Biochemist: A lone histidine stands among leucines at this site on the target, the DNA primase/polymerase bifunctional N-terminal domain-containing protein from Streptomyces sp. NHF165.

The target sequence is: MLPTVLSMVLPVPVTASPPALSAGACWLAYSTATPIAVVHAWIRHGVAEVRVPESWAVAEADLVESLHALPLLARARREGPVLIHPESQRAWWLVPASAGHHLADLRRVNVRECGATLLCPAPASYGRGRLWLENPDGSGRLTDPVALGAALSGRLRLPARSAAEGSRA

The starting design, an 82-residue minibinder, is: MSEADRVIKQGEKKIKAIRKALAKFPPEEAEKYEAYFEFFDEVANADDDDDDEEAKKIKIYLLKKVLKILQAIHPELVSKLQ

A model of the two together, with the target as the first chain:
Amino acid sequence: MLPTVLSMVLPVPVTASPPALSAGACWLAYSTATPIAVVHAWIRHGVAEVRVPESWAVAEADLVESLHALPLLARARREGPVLIHPESQRAWWLVPASAGHHLADLRRVNVRECGATLLCPAPASYGRGRLWLENPDGSGRLTDPVALGAALSGRLRLPARSAAEGSRA
Amino acid sequence: MSEADRVIKQGEKKIKAIRKALAKFPPEEAEKYEAYFEFFDEVANADDDDDDEEAKKIKIYLLKKVLKILQAIHPELVSKLQ
């Protein structure tokens, strides 16, 4: 479109042109069947109901438990996008579509698959008390479900040997 | 003092200031943050070796996460303390 090209080449403040979607926002919106509707909802309401596609799933967990898991995943570079809602203490980890098999034994983790809805703002944005603790970055990297399962269960399984080392009888 | 140490001190100072400001609010408001300040205390009290730059990077990372959460819960308060 000529006005868009003209805005790119002229020394005029680019205040009226549509902002480019971040790579993360683009990836998230275009992972759905309705990317334009998602972008419009973000602009109009600050949040969008993103229908979970076939390419990934959502692992829902406690936010505080997720905060304790996060350094373990980050140290190993296994973390992907994480949406949070601090008021309700919930976290939603974007994981591979097959993640349910690896997380099935964790009673406190609920895996939501294709067809479920994730209410979220655009990456790097805040809406309705929700924000991305770890933004989608456009790469499509998701949280490793084996590592996530280990990290979430590890917080609750203090080694019995700590009594011998910490002198707690 | 390294740049990482400086960033850690700045982040901890900001979170402590937010905590102090919230102490002036009604108890029902303060309860929303209690779990996150408990997590902050664990992060801040972690015993880090001065030569362990990876541990410092993780600490900075976690302090930023706490700040993100606090800003989401009380954006006006956090904004005023910047």
């Amino acid at each position: 479109m000529l006005p868009t090209v003209l805005s790119m080449v002229l020394p005029v403040p680019v205040t009226a042109s549509p902002p480019a979607l971040s790579a993360g926002a683009c990836w998230l919106a275009y992972s759905t069947a309705t990317p334009i509707a998602v972008v419009h909802a973000w602009i109009r309401h600050g949040v969008a109901e993103v229908r979970v596609p076939e390419s990934w799933a959502v692992a829902e967990a406690d936010l505080v438990e997720s905060l304790h898991a996060l350094p373990l995943l980050a140290r190993a570079r296994r973390e992907g996008p994480v949406l949070i809602h601090p008021e309700s203490q919930r976290a939603w980890w974007l994981v591979p579509a097959s993640a349910g098999h690896h997380l099935a034994d964790l009673r406190r983790v609920n895996v939501r698959e294709c067809g479920a809805t994730l209410l979220c703002p655009a990456p790097a944005s805040y809406g309705r008390g929700r924000l991305w603790l770890e933004n989608p970055d456009g790469s499509g990297r998701l949280t490793d479900p084996v590592a996530l399962g280990a990290a979430l269960s590890g917080r609750l399984r203090l080694p019995a040997r700590s009594a011998a080392e910490g002198s707690r009888a | 003092m390294s740049e990482a140490d400086r960033v850690i001190k700045q982040g901890e100072k900001k979170i402590k200031a937010i905590r102090k400001a919230l102490a002036k609010f009604p108890p029902e408001e303060a309860e929303k943050y209690e779990a996150y300040f408990e997590f902050f205390d664990e992060v801040a009290n972690a015993d880090d070796d001065d030569d362990d730059e990876e541990a410092k990077k993780i600490k900075i990372y976690l302090l930023k996460k706490v700040l993100k959460i606090l800003q989401a819960i009380h954006p006006e308060l956090v904004s005023k303390l910047q």

How do they meet?

Structural biologist: The binder's second and third helices lie against the target helix carrying that histidine, His68, and reach a neighboring strand. Every structure and binding outcome here is a computer prediction, not a measurement.

Biochemist: Each step substitutes binder residues in the baseline, the best design so far. Do E42R and E54D strengthen or weaken the complex?

Structural biologist: They are predicted to weaken it greatly, so the baseline stays. On helix 2, Arg42 keeps the hydrogen bond Glu42 makes to the target's His68 and also rests against it. On helix 3, Glu54 only grazes the target's Arg75, and the shorter Asp54 has no lasting contact. The binder's Lys65 also leaves the target's Leu70. These small changes don't readily explain so large a loss.

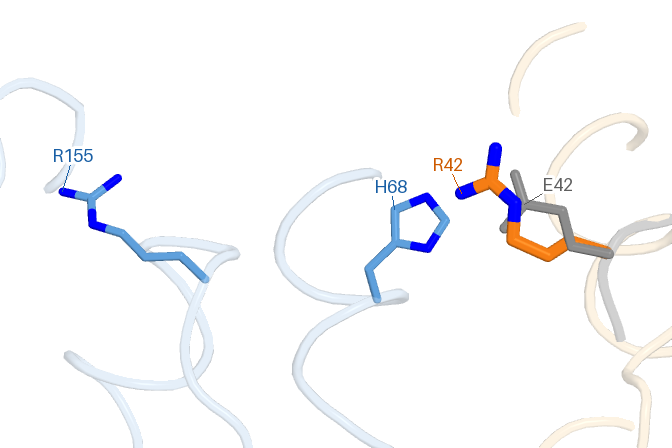
E42R beside the target's His68 and Arg155, with the old side chain gray, the new one orange and target residues blue. Dashes in these pictures mark polar contacts in a single prediction; the text goes by what most predictions agree on, which may be fewer bonds.

Biochemist: Tell me whether F39Y with L62K improves affinity.

Structural biologist: No, predicted affinity drops sharply, and the pair is discarded. Phe39, on helix 2, lies against the target's Leu67 and His68, and Leu62, on helix 3, against its Pro71. The variant sits differently, with Tyr39 just brushing that proline and Lys62 finding no steady partner. A hydroxyl or a charge may be costly to bury on this greasy surface.

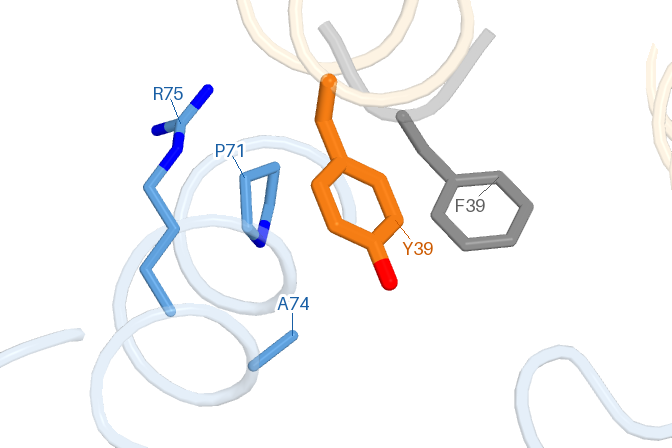
F39Y near the target's Pro71, Ala74 and Arg75, with the old binder laid onto the new pose.

Biochemist: Does the F39W, Y61L variant retain, exceed or fall short of the baseline's binding?

Structural biologist: It roughly retains it in the prediction, so the baseline stands. Trp39 touches the target's Leu67 and Leu133 and hydrogen-bonds to the Leu67 backbone. On helix 3, Leu61 gives up Tyr61's packing on the target's Leu70, Ala74 and Glu134, and its hydrogen bond to that glutamate. The binder shifts, and its Tyr36 and Lys68 lose hydrogen bonds, while its residues 45 to 47 pick up the target's Leu158, Pro159 and Arg161. Gains and losses may cancel.

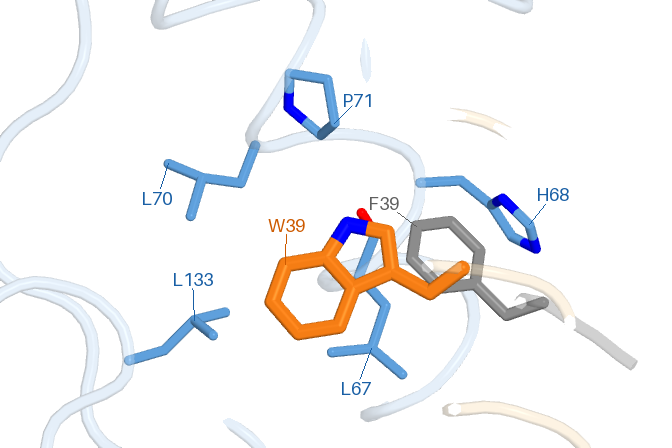
F39W with the target's Leu67, His68, Leu70, Pro71 and Leu133.

Biochemist: What do Y61R and K65G do to the complex?

Structural biologist: They strengthen it, by prediction, and become the new baseline. Arg61 trades the tyrosine's packing for salt bridges to the target's Glu79 and Glu134. A helical turn away, Lys65 has packing on the target's Leu70 and Leu133, a hydrogen bond to the Leu133 backbone and its own bridge to Glu134; Gly65 merely skims Leu133. The binder's Ala35 and Leu62 now meet the target's Val64 and Leu70, respectively. Removing the lysine may let the helices settle differently, but neither substitution can take sole credit.

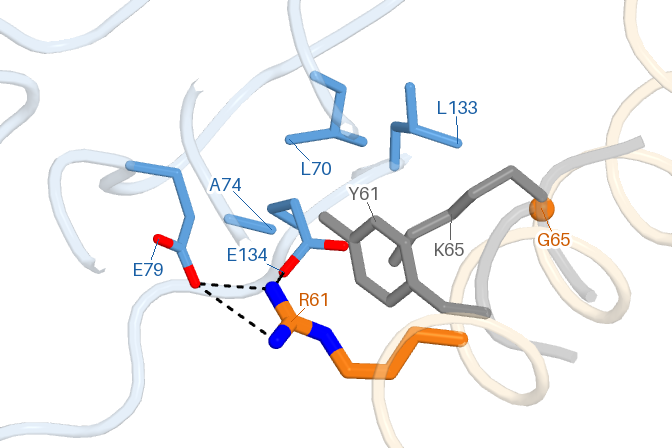
Y61R and K65G with the target's Leu70, Ala74, Glu79, Leu133 and Glu134.

Biochemist: Is affinity improved by A35L with R61H?

Structural biologist: No, it is expected to fall steeply, and we keep the baseline. No reliable binding arrangement emerges, so I can only reason from the old contacts. Leucine may crowd the spot where Ala35, on helix 2, meets the target's Val64. Histidine, shorter than arginine and mostly neutral, is unlikely to preserve the bridges to the target's Glu79 and Glu134.

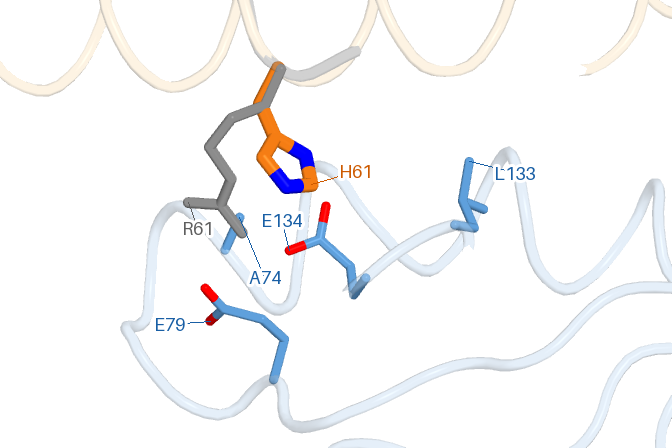
R61H laid onto the earlier design's pose, near the target's Ala74, Glu79, Leu133 and Glu134.

Biochemist: How does the F39L, I73K variant compare with the baseline?

Structural biologist: Its computed binding falls far short, and it is set aside. The binder docks differently. Phe39 covers the target's Leu67, His68 and Pro71, whereas Leu39 meets its Leu63, Leu67 and Pro86. On helix 3, Lys73 exchanges Ile73's packing on the target's Pro86 for a salt bridge to its Glu87. An exposed ion pair may be poor compensation for the original nonpolar fit.

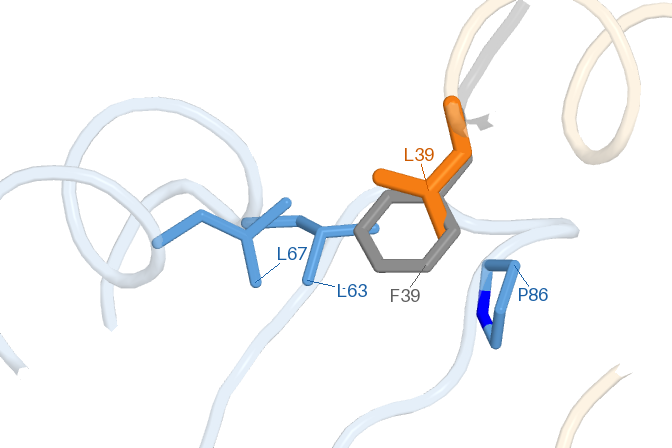
F39L with the target's Leu63, Leu67 and Pro86, with the old binder laid onto the new pose.

Biochemist: Do A35V and G65M strengthen or weaken the complex?

Structural biologist: Neither, as modelled, so they are not carried forward. Val35 touches the target's Val64, as alanine does. Met65 reaches the target's Leu70, Leu133 and Glu134, far more than glycine can. But the binder shifts, and although it gains packing along the target's strand, its Phe39, Leu62 and Ile69 lose the target's His68, Leu70 and Leu67, respectively. Filling that space seems only to redistribute contact.

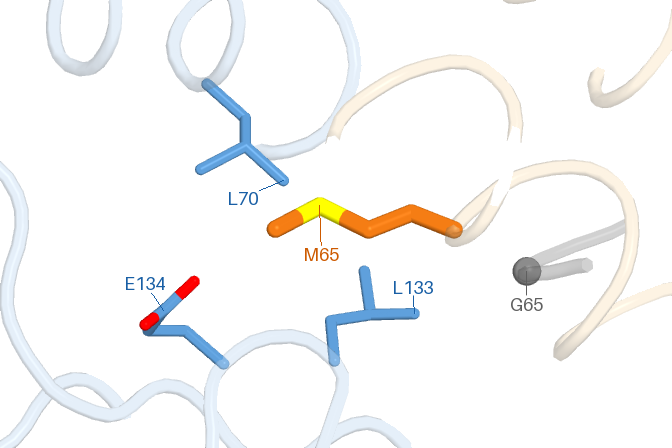
G65M with the target's Leu70, Leu133 and Glu134.

Biochemist: Tell me whether Y36L with I58S improves affinity.

Structural biologist: No, predicted affinity is much lower, and the baseline holds. Tyr36, on helix 2, covers the target's Leu63 and Leu67; Leu36 hardly reaches Leu67. Ile58, on helix 3, rests on the target's Ala74 and Arg75; Ser58 only grazes its Pro71. The binder slips, its Glu54 gaining a bridge to the target's Arg75 as its Arg61 loses the target's Glu79. Shrinking side chains on both helices probably removes too much buried surface.

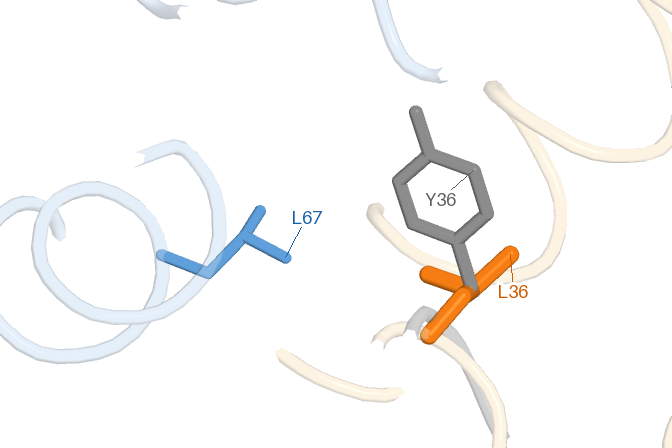
Y36L by the target's Leu67, with the old binder laid onto the new pose.

Biochemist: Does the E42M, R61Y variant retain, exceed or fall short of the baseline's binding?

Structural biologist: It falls well short in the prediction and is dropped. Met42 leans on the target's His68 without Glu42's hydrogen bond. Tyr61 replaces arginine's salt bridges with packing on the target's Leu70, Ala74 and Glu134 and a hydrogen bond to that glutamate. The binder's Ile58 also leaves the target's Ala74. The lost polar contacts might matter, but the structure doesn't clearly account for the size of the drop.

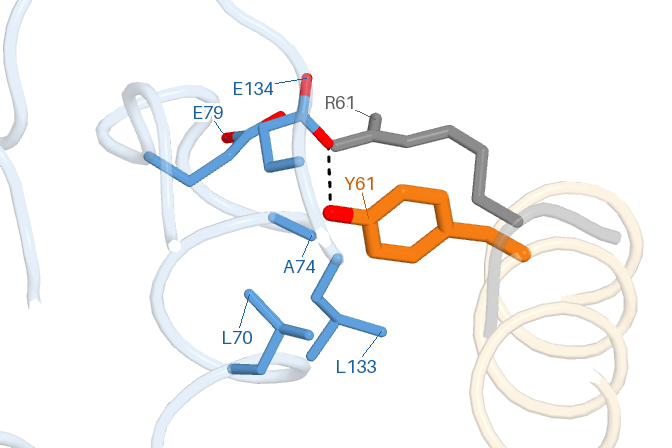
R61Y with the target's Leu70, Ala74, Glu79, Leu133 and Glu134.

Biochemist: Is the complex stronger or weaker with E42T and R61K?

Structural biologist: Its predicted strength is about the same, leaving the baseline in place. Lys61 preserves arginine's bridges to the target's Glu79 and Glu134, so either long cation appears to serve. Thr42 scarcely touches the target's His68, which suggests Glu42's hydrogen bond is dispensable.

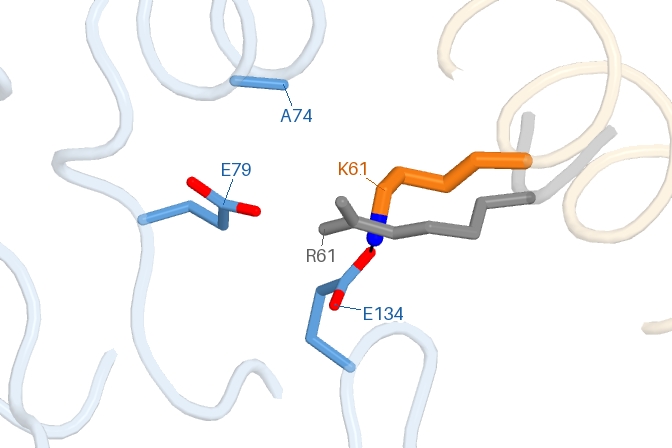
R61K with the target's Ala74, Glu79 and Glu134.

Biochemist: Does affinity improve with Y36N and A72G?

Structural biologist: No, the predicted loss is large, and both are rejected. The complex has no trustworthy pose. Small, polar asparagine is a poor stand-in for Tyr36's ring against the target's Leu63 and Leu67. Glycine removes the methyl that Ala72 sets against Tyr126 in a target loop, and may loosen helix 3.

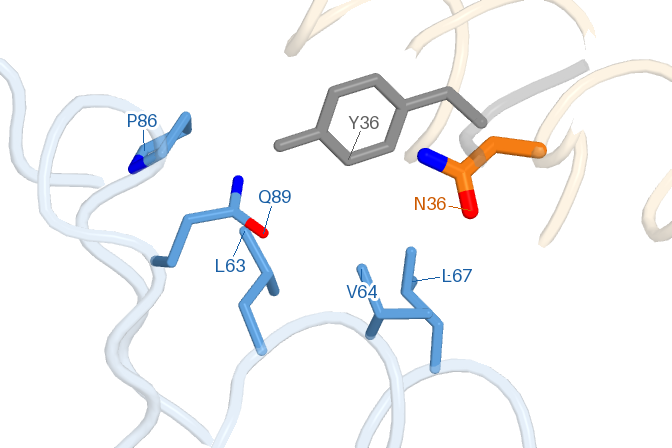
Y36N laid onto the earlier design's pose, near the target's Leu63, Val64, Leu67, Pro86 and Gln89.

Biochemist: Where does the R61Y, A72V variant stand against the baseline?

Structural biologist: Far below it in computed binding, so nothing changes. Again the binder cannot be placed with confidence. Tyrosine cannot make Arg61's salt bridges, though it fits this position in the starting design. Valine branches close to the backbone, which helices tolerate poorly, and may crowd the target's Tyr126 where Ala72 fits.

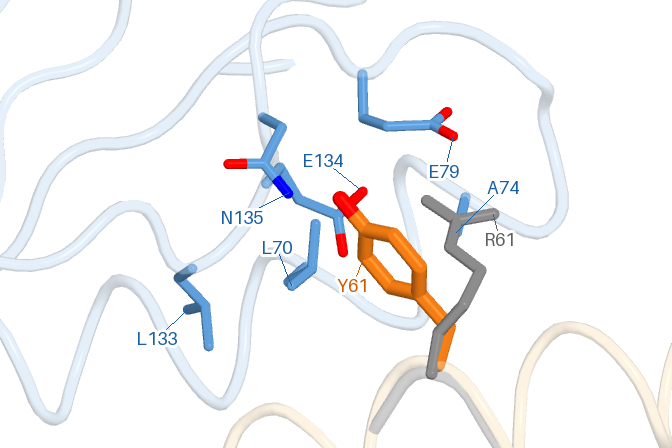
R61Y laid onto the earlier design's pose, near the target's Leu70, Ala74, Glu79, Leu133, Glu134 and Asn135.

Biochemist: Do F39V and A72W strengthen or weaken the complex?

Structural biologist: They weaken it substantially in the prediction, and the baseline remains. Val39 keeps the target's His68 but loses Phe39's hold on its Leu67 and Pro71. Trp72 extends beyond the target's Tyr126 to its Gly129 and Leu131, and the binder's Lys80 gains a bridge to the target's Glu87. Extra contact at this edge may not make up for a missing central ring, or tryptophan may itself fit badly.

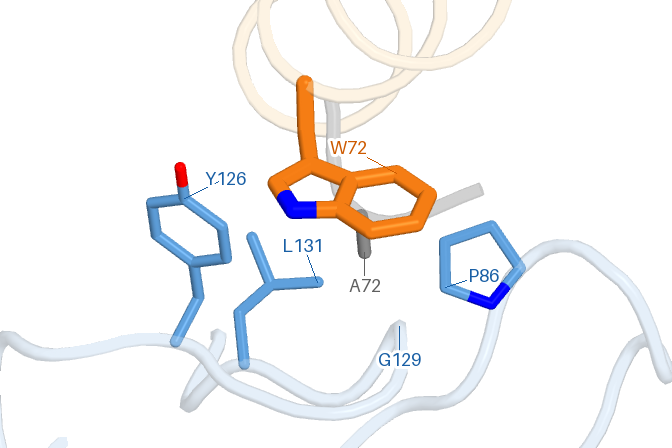
A72W with the target's Pro86, Tyr126, Gly129 and Leu131, with the old binder laid onto the new pose.

Biochemist: Tell me whether K68A with I73T improves affinity.

Structural biologist: No, modelled affinity drops heavily, with no dependable pose, and the pair is discarded. The binder's Lys68, on helix 3, lies along the target's Leu131 and hydrogen-bonds to its Trp132 backbone, which an alanine side chain cannot do. Threonine offers the target's Pro86 less nonpolar surface than Ile73. Either loss could contribute.

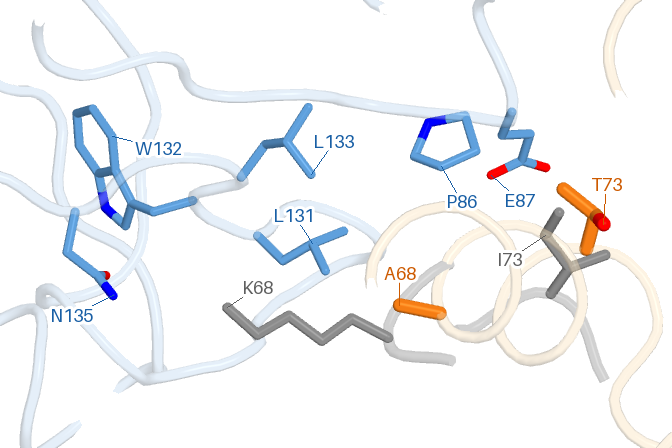
K68A and I73T with the target's Pro86, Glu87, Leu131, Trp132, Leu133 and Asn135.

Biochemist: Does the R61Y, E76Y variant retain, exceed or fall short of the baseline's binding?

Structural biologist: It is predicted to exceed it and becomes the baseline. Tyr61 swaps the salt bridges for packing on the target's Leu70 and Ala74 and a hydrogen bond to its Glu134. Glu76, on helix 3, has no steady partner, whereas Tyr76 rests on the target's Glu87, perhaps also relieving repulsion between like charges. The binder shifts: its Tyr36 gains the target's Val64 and Pro86, its Lys32 backbone bonds to the target's Gln89, and its Glu42 releases the target's His68. R61Y fares badly with other partners, which hints that Tyr76 matters, but neither substitution appears alone.

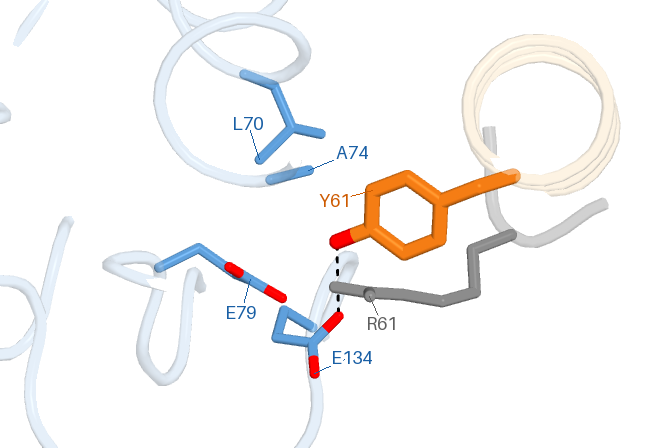
R61Y with the target's Leu70, Ala74, Glu79 and Glu134.

Biochemist: Which design is best overall?

Structural biologist: That one, with a confidently modelled interface and far better predicted binding than the start. Since position 61 returns to tyrosine, it differs only by K65G and E76Y.

Its sequence is: MSEADRVIKQGEKKIKAIRKALAKFPPEEAEKYEAYFEFFDEVANADDDDDDEEAKKIKIYLLKGVLKILQAIHPYLVSKLQ

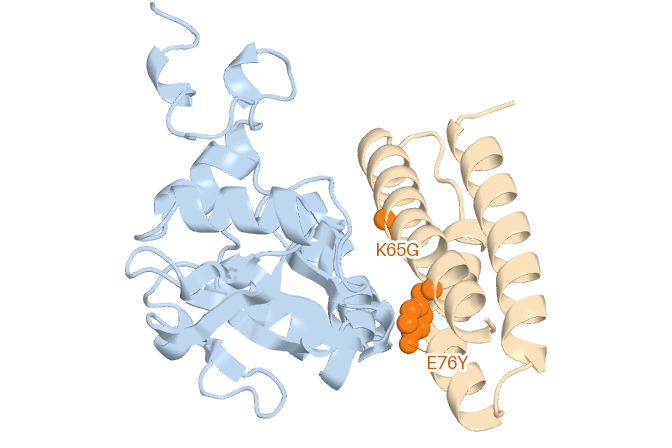
The whole final complex, with the target pale blue, the binder pale orange and side chains that differ from the start as orange spheres.

Biochemist: What does this target want from a binder?

Structural biologist: The predictions favor nonpolar cover for the target's Leu63, Val64, Leu67, Leu70, Pro71 and Pro86. The binder supplies it with aromatic Tyr36 and Phe39, where tryptophan may also serve, and aliphatic Ile58, Leu62, Ile69 and Ile73. They favor a small residue at binder position 35 and alanine at 72, against the target's Tyr126. Position 65 needs no side chain. Position 61 can engage the target's Glu134 with arginine, lysine or, in the right company, tyrosine, and the best design pairs that tyrosine with another at 76, against the target's Glu87.

The predictions disfavor shrinking the binder's aromatic anchors, making its aliphatic positions polar, replacing Ala72, or putting arginine or methionine at 42. Because every substitution comes paired with another, these preferences remain inferences.